User: I'm starting from a 74-residue minibinder against the ATPase subunit TsaE of the tRNA (adenosine(37)-N6)-threonylcarbamoyltransferase complex, from Desulfovibrionaceae.
Target sequence: MNTEMTVKLRDATATLELGRVLGEALARSHQPPALLLCGDLGAGKTTLTRGLVQALPGAAEAEVSSPSFNIINQYPTRPPVAHFDLYRLENMPVDDEILDQLAGEGSLNIVEWAQFLDRRHWPEPRLELELTSDAGGRIARLRAVGVAAETLLETVRLRSPETFFSKE
Starting binder: NDEYARLSPGYLAALARRIAARNEGQARRAGITPEELEGVLPELVLILSAEIPESEEEEAALFGLAIRRFKRSQ

Modelled complex:
């Protein structure tokens, strides 16, 4: 209950806005939790990541796109961002290099297609975001693991527009 | 240059007590006794180590989180 939150995202602008709220909160965090983004193709994971990174100090030097050849993009924001796209790791073992980066400190780790990472490797603290399609847009389900993630979720809840929680 | 002192255990403990004092009514409405408050403060210190609130609204929200974490740990 207090570790979970569900929001309705009417369109891509709302997805960017959730990203912005997350990014503004994370810019103030001393130990940002990892963000694990789950959901199908087109669910808004990269759009959310773009909104988030654009809200961080240093965003002008960041060109957010899905990682491809390198699996990991690095953005020189504050905090620095390591942006993972694990789409190509479906049914494959994860490379030790990826695990080492995820276990490292000093960067905000944002992991797209996190469902392809074995759960035993999911970092703590973490915020899990599951993006699914809904008839009028998207549903984002957020789940916090660890005190830093619970703190982030509480801040996001406080700063989110009321339209995120409207039934109609 | 004592900026890093803002995250010291002593600083965070003092900040947690000030936030609790400003929000005494919130603790009372949540049914937190003075004895139980001593268990809430360590939770608030952990929260503050992750983020320092920048408004009275944020202070109250994070204090509420500390109360909920305390109750969950009982």
């Amino acid at each position: 209950m207090n570790t979970e939150m569900t929001v309705k995202l009417r369109d891509a602008t709302a997805t960017l806005e959730l990203g912005r709220v997350l990014g503004e909160a994370l810019a103030r965090s001393h130990q940002p939790p990892a963000l694990l983004l789950c959901g199908d193709l087109g669910a808004g994971k990269t759009t959310l990541t773009r909104g988030l990174v654009q809200a961080l100090p240093g965003a002008a030097e960041a060109e957010v796109s899905s990682p491809s050849f390198n699996i990991i993009n690095q953005y020189p924001t504050r905090p620095p961002v390591a942006h993972f796209d694990l789409y190509r790791l479906e049914n494959m073992p994860v490379d030790d290099e990826i695990l080492d980066q995820l276990a490292g400190e000093g960067s905000l780790n944002i992991v797209e297609w996190a469902q392809f990472l074995d759960r035993r490797h999911w970092p703590e603290p973490r915020l899990e975001l599951e993006l699914t399609s809904d008839a009028g847009g998207r549903i984002a389900r957020l789940r916090a693991v660890g005190v830093a993630a619970e703190t982030l979720l509480e801040t996001v809840r406080l700063r989110s527009p009321e339209t995120f929680f409207s039934k109609e | 240059n004592d900026e890093y002192a803002r995250l010291s255990p002593g600083y965070l403990a003092a900040l947690a007590r000030r936030i609790a004092a400003r929000n005494e009514g919130q603790a009372r409405r949540a049914g937190i006794t003075p004895e139980e408050l001593e268990g809430v403060l360590p939770e608030l210190v952990l929260i503050l180590s992750a983020e320092i609130p920048e408004s009275e609204e944020e202070e109250a929200a994070l204090f509420g989180l500390a109360i909920r974490r305390f109750k969950r740990s009982q």
How does this binder sit on the target?

Expert: Both the structures and the binding outcomes here are computed: a model builds each interface and a predictor judges it, and nothing is measured. In the modelled complex, the binder lays helix 3, the loop after it and helix 4 against two parts of the target. One is the stretch from R28 to Q31, where a helix runs out into a loop. The other is the long helix from V147 to R159.

The binder's L46, I47 and A50 on helix 3 meet the target's V147, T151 and A148, and A50 also shares a backbone-to-backbone hydrogen bond with the target's H30. In the loop, the binder's E51 and E54 form salt bridges with the target's R28. On helix 4, E57 touches the target's L158, E58 pairs with R28 and R159, L62 and L65 lie against E154 and E150, and R68, R69 and R72 offer positive charge to those same two glutamates.

User: Take the first trial, A50->Q + E57->D + E58->H + L62->W. Might this variant be expected to bind the target more poorly?

Expert: Yes, much poorer binding is predicted, so the starting design stays the best design so far. A50 sits snugly by the target's A148 and T151, E57 and E58 both touch L158, and L62 rests on E154. With all four replaced, the model no longer places the interface with confidence, so no new contacts can be relied on. One possible factor is that H58 is a poor stand-in for the negative charge facing the target's R28 and R159, but the four changes can't be separated.

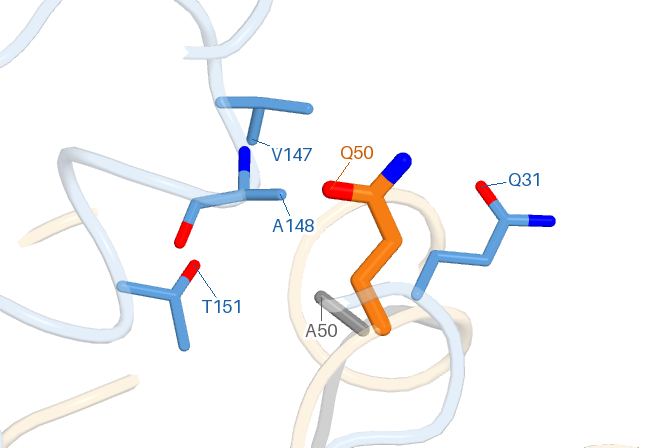
A50->Q laid onto the earlier design's pose near target residues Q31, V147, A148 and T151, with the old side chain gray, the new one orange and the target's residues blue. Dashes in these pictures mark polar contacts in a single prediction; the text goes by what most predictions agree on, which may be fewer bonds.

User: Now a single replacement on helix 4, E57->N. Is it true that it would leave binding to the target unaffected?

Expert: No, binding is predicted to drop sharply, and the replacement is not kept. E57 lies against the target's L158, and with N57 the modelled interface becomes uncertain. Asparagine is shorter and has no charge, so the loss of the negative charge may matter. Still, E57 has no charged partner among its listed contacts, and the contact with L158 alone doesn't account for so large a fall.

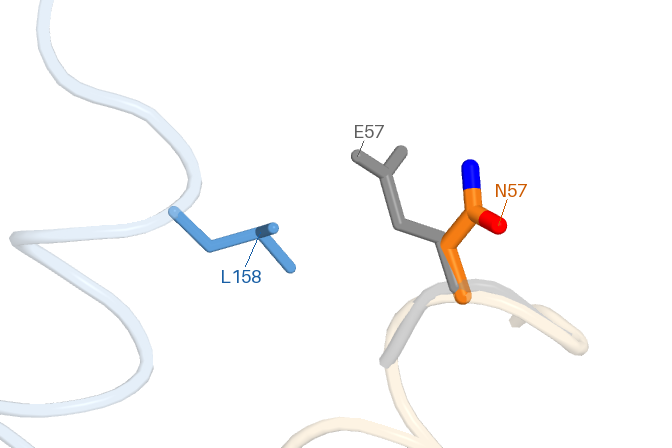
E57->N laid onto the earlier design's pose, with the target's L158.

User: Would ordering L46->K + A50->G + E58->M + R68->V give me a better binder than I have now?

Expert: No, a far worse binder is predicted, and the best design so far is unchanged. Before the change, L46 touches the target's V147, A50 sits against A148 and T151, E58 pairs with R28 and R159, and R68 pairs with E154 while also touching N2. None of these contacts can be counted on in the variant. M58 and V68 cannot form salt bridges, which probably hurts, though the trial doesn't show how much each replacement contributes.

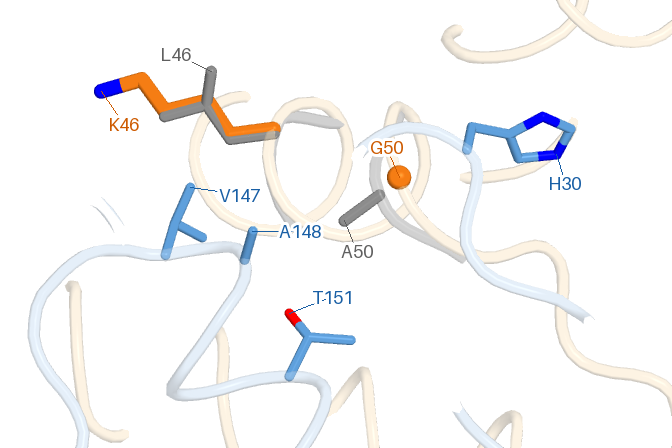
L46->K and A50->G laid onto the earlier design's pose, with the target's H30, V147, A148 and T151.

User: If the binder carried P53->D + E54->D + E58->Q + R68->Q, would its binding to the target get stronger?

Expert: No, it is expected to weaken a great deal, so nothing carries forward. P53 has only a marginal contact with the target's R28, while E54 and E58 both pair with R28, E58 also with R159, and R68 with E154. Q58 and Q68 are polar but uncharged, so two sources of salt bridges disappear. That is a plausible reason for the loss, but the four replacements come together and none can be blamed alone.

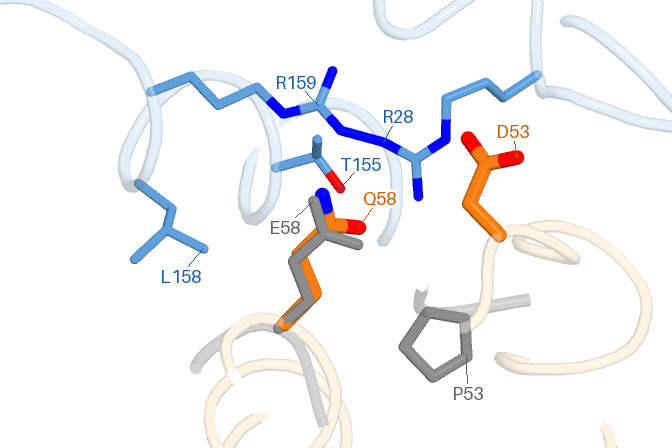
P53->D and E58->Q laid onto the earlier design's pose, with the target's R28, T155, L158 and R159.

User: Back on helix 3, is I47->Y an upgrade?

Expert: No, the prediction calls it a serious downgrade, and I47 stays. I47 fits against the target's T151, near the middle of the interface. With Y47 the model loses its confident placement. Tyrosine is much larger than isoleucine, so a likely explanation is that this spot lacks room for it.

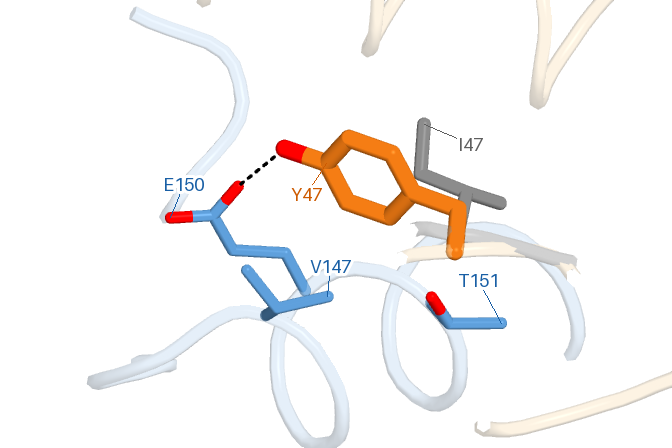
I47->Y near the target's V147, E150 and T151.

User: What about a position on helix 2, away from the contact surface? Might the R17->E variant be expected to bind the target more poorly?

Expert: No; it is predicted to bind far better, and it becomes the best design so far, so E17 carries forward. Neither R17 nor E17 has a steady contact with the target. The one recorded gain is elsewhere, where the binder's A50 now also touches the target's Q31. The replacement reverses a charge, but the contacts don't explain why that should help so much.

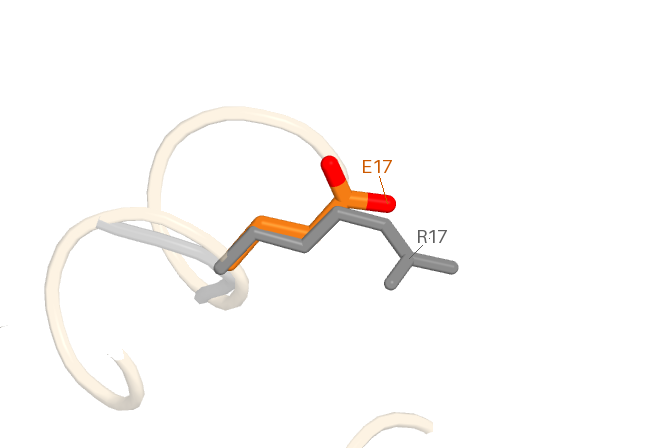
R17->E, with no target residue close enough to be drawn.

User: With E17 in place, is it true that R72->F would leave binding to the target unaffected?

Expert: No, binding is predicted to drop heavily, and R72 is retained. R72, on helix 4, forms a salt bridge with the target's E150 and lies against M1. F72 may still suit a greasy neighbor like M1, but it has no charge to offer E150. Losing that pairing is the likeliest reason the modelled interface is no longer settled.

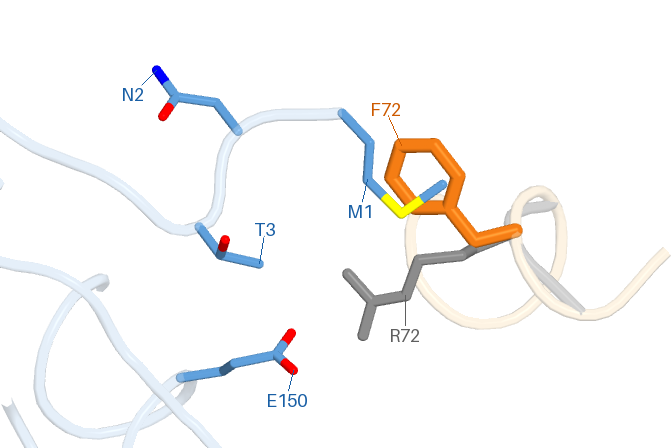
R72->F laid onto the earlier design's pose, with the target's M1, N2, T3 and E150.

User: Would ordering I52->L, in the loop, give me a better binder than I have now?

Expert: No, a worse binder is predicted, though the fall is smaller than in the heavy losses above. The best design so far keeps I52. The backbone at position 52 holds its hydrogen bond to the target's R28 either way, and L52 even adds a contact with H30. On contacts alone this looks harmless, so they don't explain the loss.

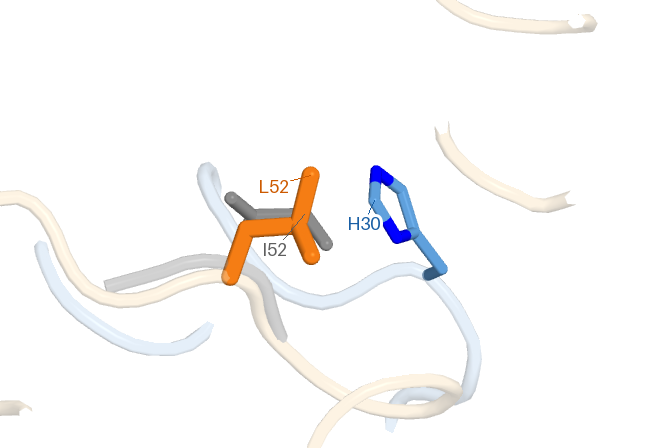
I52->L near the target's H30.

User: If the binder carried E3->I + E51->V + E58->M + L62->E, would its binding to the target get stronger?

Expert: No, it is expected to weaken severely, and the set is dropped. E3 only grazes the target's H30. E51 pairs with R28 and touches T151, E58 pairs with R28 and R159, and L62 rests on T151 and E154. V51 and M58 remove negative charge facing the target's arginines, while E62 places a negative charge beside the negative E154. Both effects are unfavorable on simple charge grounds, but the trial can't say which one matters more.

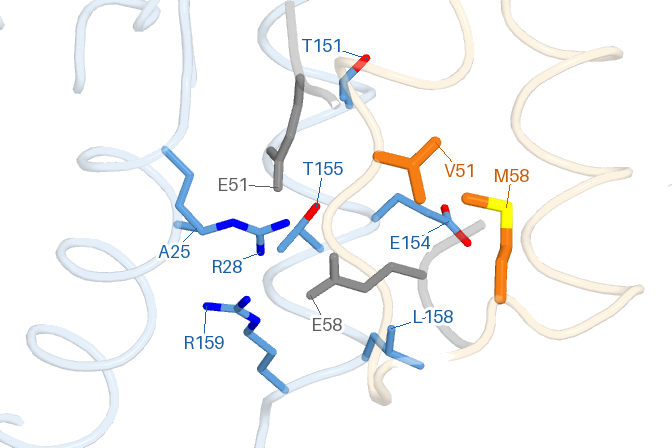
E51->V and E58->M laid onto the earlier design's pose, with the target's A25, R28, T151, E154, T155, L158 and R159.

User: Is S49->I + P53->S + E58->P + R69->Q an upgrade?

Expert: No, it is predicted to be a large downgrade, and none of it is kept. S49 hydrogen-bonds to the target's Q31, P53 sits at the edge of R28, E58 pairs with R28 and R159, and R69 pairs with E150 while touching V147. I49 can't make a side-chain hydrogen bond, and P58 and Q69 can't make salt bridges. Proline is also a poor fit within a helix, so P58 may disturb helix 4 itself. The share of each replacement remains unknown.

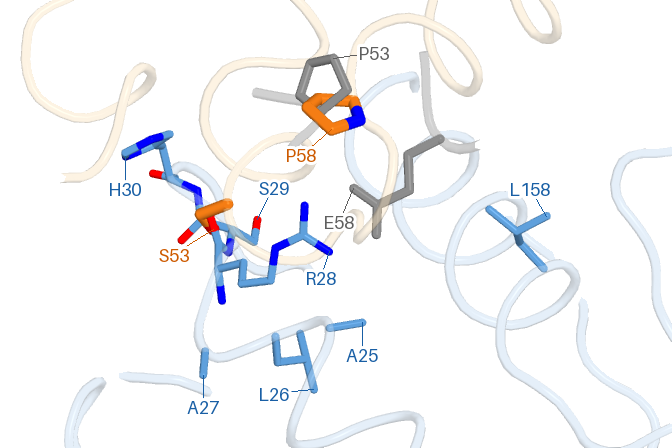
P53->S and E58->P laid onto the earlier design's pose, with the target's A25, L26, A27, R28, S29, H30 and L158.

User: Position 52 again, this time with I52->M. Might that variant be expected to bind the target more poorly?

Expert: Yes, much poorer binding is predicted, worse than the verdict on leucine, and I52 remains. The listed contact of I52 is a backbone hydrogen bond to the target's R28, which methionine could in principle also make. Here, though, the model finds no dependable placement. Methionine is more flexible than isoleucine, but the contacts give no firm reason for the result.

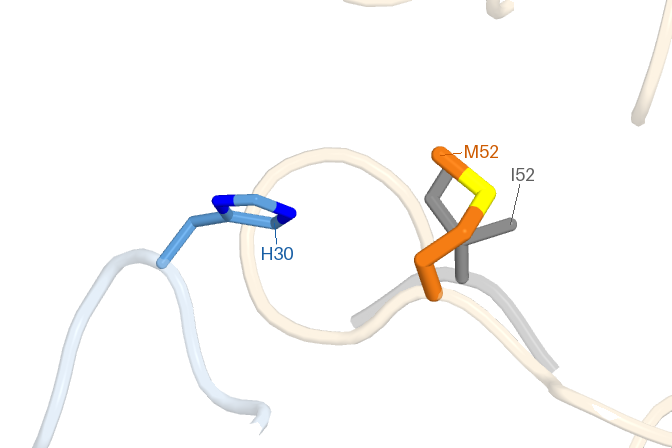
I52->M laid onto the earlier design's pose, with the target's H30.

User: Is it true that E57->M would leave binding to the target unaffected?

Expert: No, binding is predicted to drop sharply, so E57 stays. This is instructive, because methionine is nonpolar and might seem a natural match for the target's L158, yet the interface again becomes uncertain. Asparagine failed here as well. What N57 and M57 share is the loss of the negative charge, so that charge may be what counts, even though no target partner for it is listed.

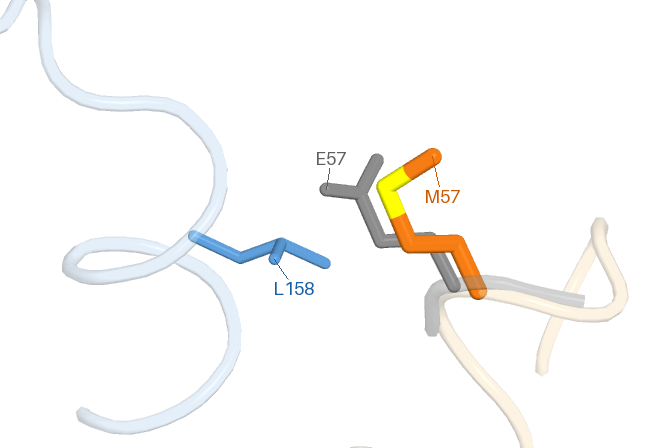
E57->M laid onto the earlier design's pose, with the target's L158.

User: Would ordering I47->V give me a better binder than I have now?

Expert: No, an equivalent binder is predicted, and the best design so far keeps I47. V47 touches the target's T151 just as I47 does. Valine is slightly smaller and equally nonpolar, so it probably fills the same spot nearly as well, in contrast to the bulky Y47.

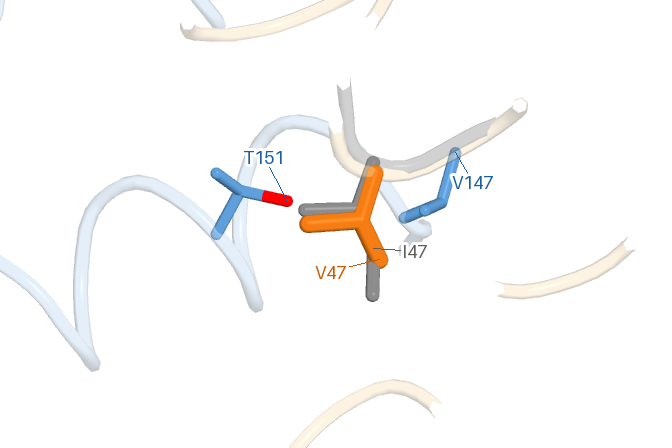
I47->V near the target's V147 and T151.

User: If the binder carried A50->V, would its binding to the target get stronger?

Expert: Yes, it is expected to get stronger, so V50 joins E17 in the best design so far. The residue keeps its backbone hydrogen bond with the target's H30 and its contacts with Q31, A148 and T151. Valine is larger than alanine and still nonpolar, so it probably fills this spot more fully. Nearby, the binder's A61 gains contact with the target's L158 and L65 with E154, while L62 loses its contact with E154.

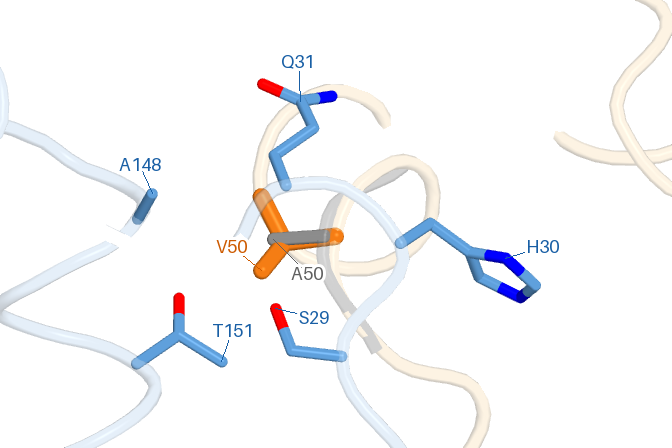
A50->V near the target's S29, H30, Q31, A148 and T151.

User: Is Q26->A, on helix 2, an upgrade?

Expert: No, it is predicted to be more of a sidegrade, and Q26 stays. Neither Q26 nor A26 has a steady contact with the target, which fits the lack of any clear change.

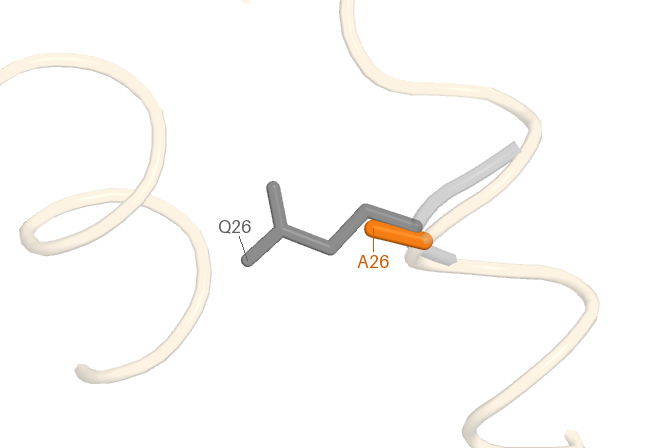
Q26->A, with no target residue close enough to be drawn.

User: Now a set around the loop, L46->E + E51->Y + I52->Q + E54->D. Might this variant be expected to bind the target more poorly?

Expert: No; it is predicted to bind better, and all four replacements carry forward. E51 gives up its salt bridge with the target's R28, but Y51 spreads over A25, R28, T151 and T155 and hydrogen-bonds to R159. D54 keeps the pairing with R28 and adds one with R159. Q52 has backbone hydrogen bonds with R28, and E46 touches V147.

There are costs too: the binder's S49 loses its hydrogen bonds to the target's Q31, and E58 no longer pairs with R28. A plausible reading is that the broad aromatic face of Y51 helps, but the four arrive together and the credit can't be divided.

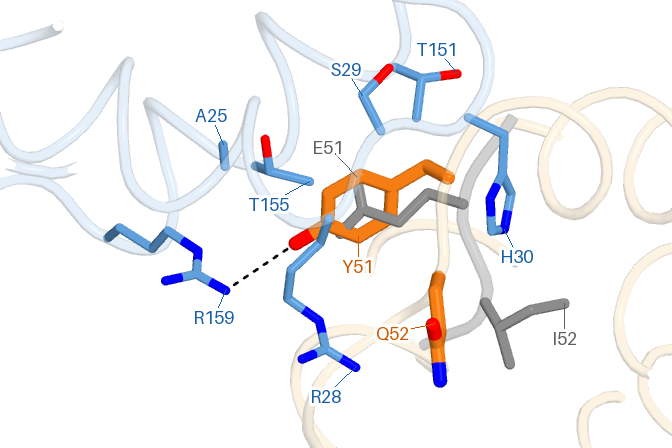
E51->Y and I52->Q near the target's A25, R28, S29, H30, T151, T155 and R159.

User: Is it true that V50->Q would leave binding to the target unaffected?

Expert: No, binding is predicted to drop, though not drastically, and V50 is kept. Q50 retains the backbone hydrogen bond with the target's H30 and the contact with A148, but loses the touches on Q31 and T151 and the backbone hydrogen bond to S29. A polar side chain probably suits this tight, partly nonpolar spot less well than valine.

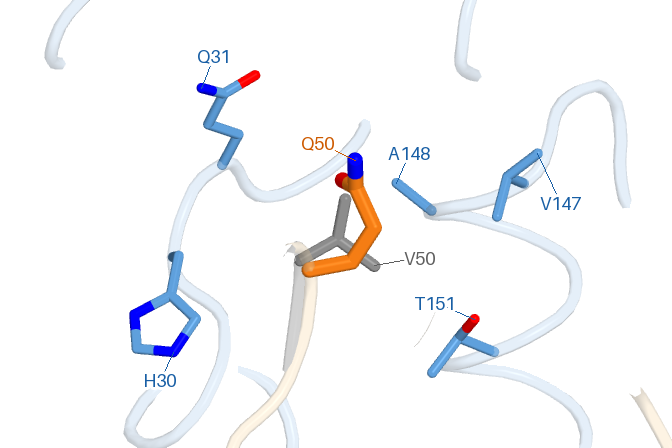
V50->Q near the target's H30, Q31, V147, A148 and T151.

User: The background has changed since I47->Y was last considered. Would ordering it now give me a better binder than I have?

Expert: No, a far worse binder is predicted, as before, and I47 stays. This time the pose can be read: Y47 touches the target's V147 and hydrogen-bonds to E150, but gives up T151. The binder's L62 loses E154, and L65 loses E150 and T151. The new hydrogen bond doesn't make up for this, probably because the bulky ring pushes its neighbors out of place.

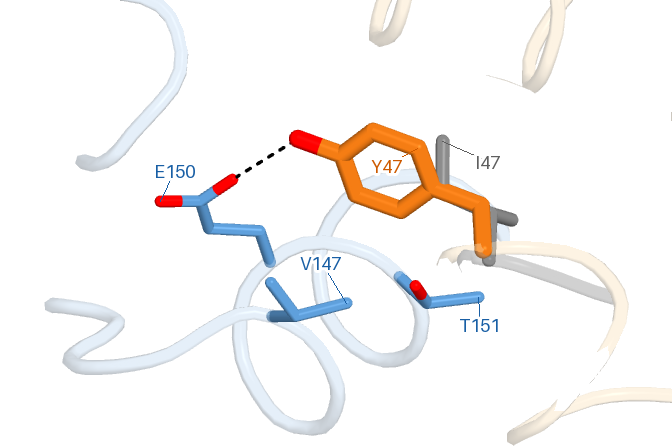
I47->Y in the newer background, near the target's V147, E150 and T151.

User: So which design comes out on top?

Expert: The one carrying R17->E, A50->V, L46->E, E51->Y, I52->Q and E54->D. It is predicted to bind far better than the starting design, with a confidently modelled interface, though whether it binds in reality is unknown.
Best design: NDEYARLSPGYLAALAERIAARNEGQARRAGITPEELEGVLPELVEILSVYQPDSEEEEAALFGLAIRRFKRSQ

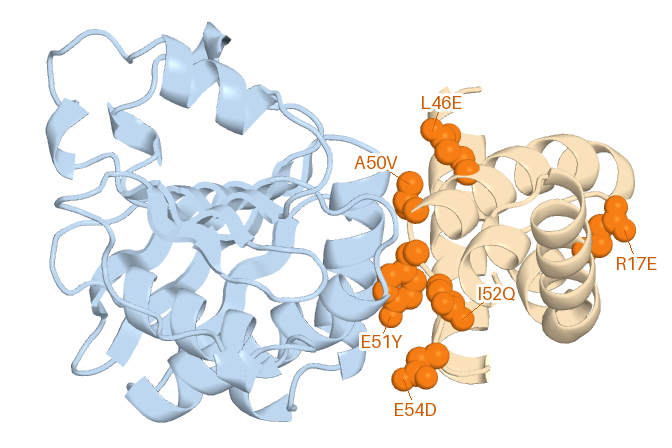
The whole final complex, with the target pale blue, the binder pale orange and the side chains that differ from the start shown as orange spheres.

User: What does this target want from a binder?

Expert: The predictions favor a compact, nonpolar center ringed by matched charges. At the center, position 47 takes isoleucine or valine equally well against the target's T151, while tyrosine fails in two backgrounds. Position 50 favors valine over alanine, and glutamine is worse than valine there. Glycine failed only as part of a set.

Around that center, the target's R28 and R159 call for negative or hydrogen-bonding partners. D54, E58 and Y51 fill that role in the best design, although Y51 and D54 were never tested alone. E58 was replaced only in sets, all of which did badly, so keeping it is prudent rather than proven. The target's E150 and E154 call for positive charge. R72 has the clearest support, since phenylalanine alone costs a great deal there, while R68 and R69 look useful but were changed only within sets.

Some positions call for caution. E57 is best left alone, since asparagine and methionine each do badly, for reasons the contacts don't settle. At position 52, leucine and methionine each hurt, while glutamine came in with a successful set. Finally, E17 shows that a residue far from the target can shift the prediction strongly, so positions outside the interface deserve testing too.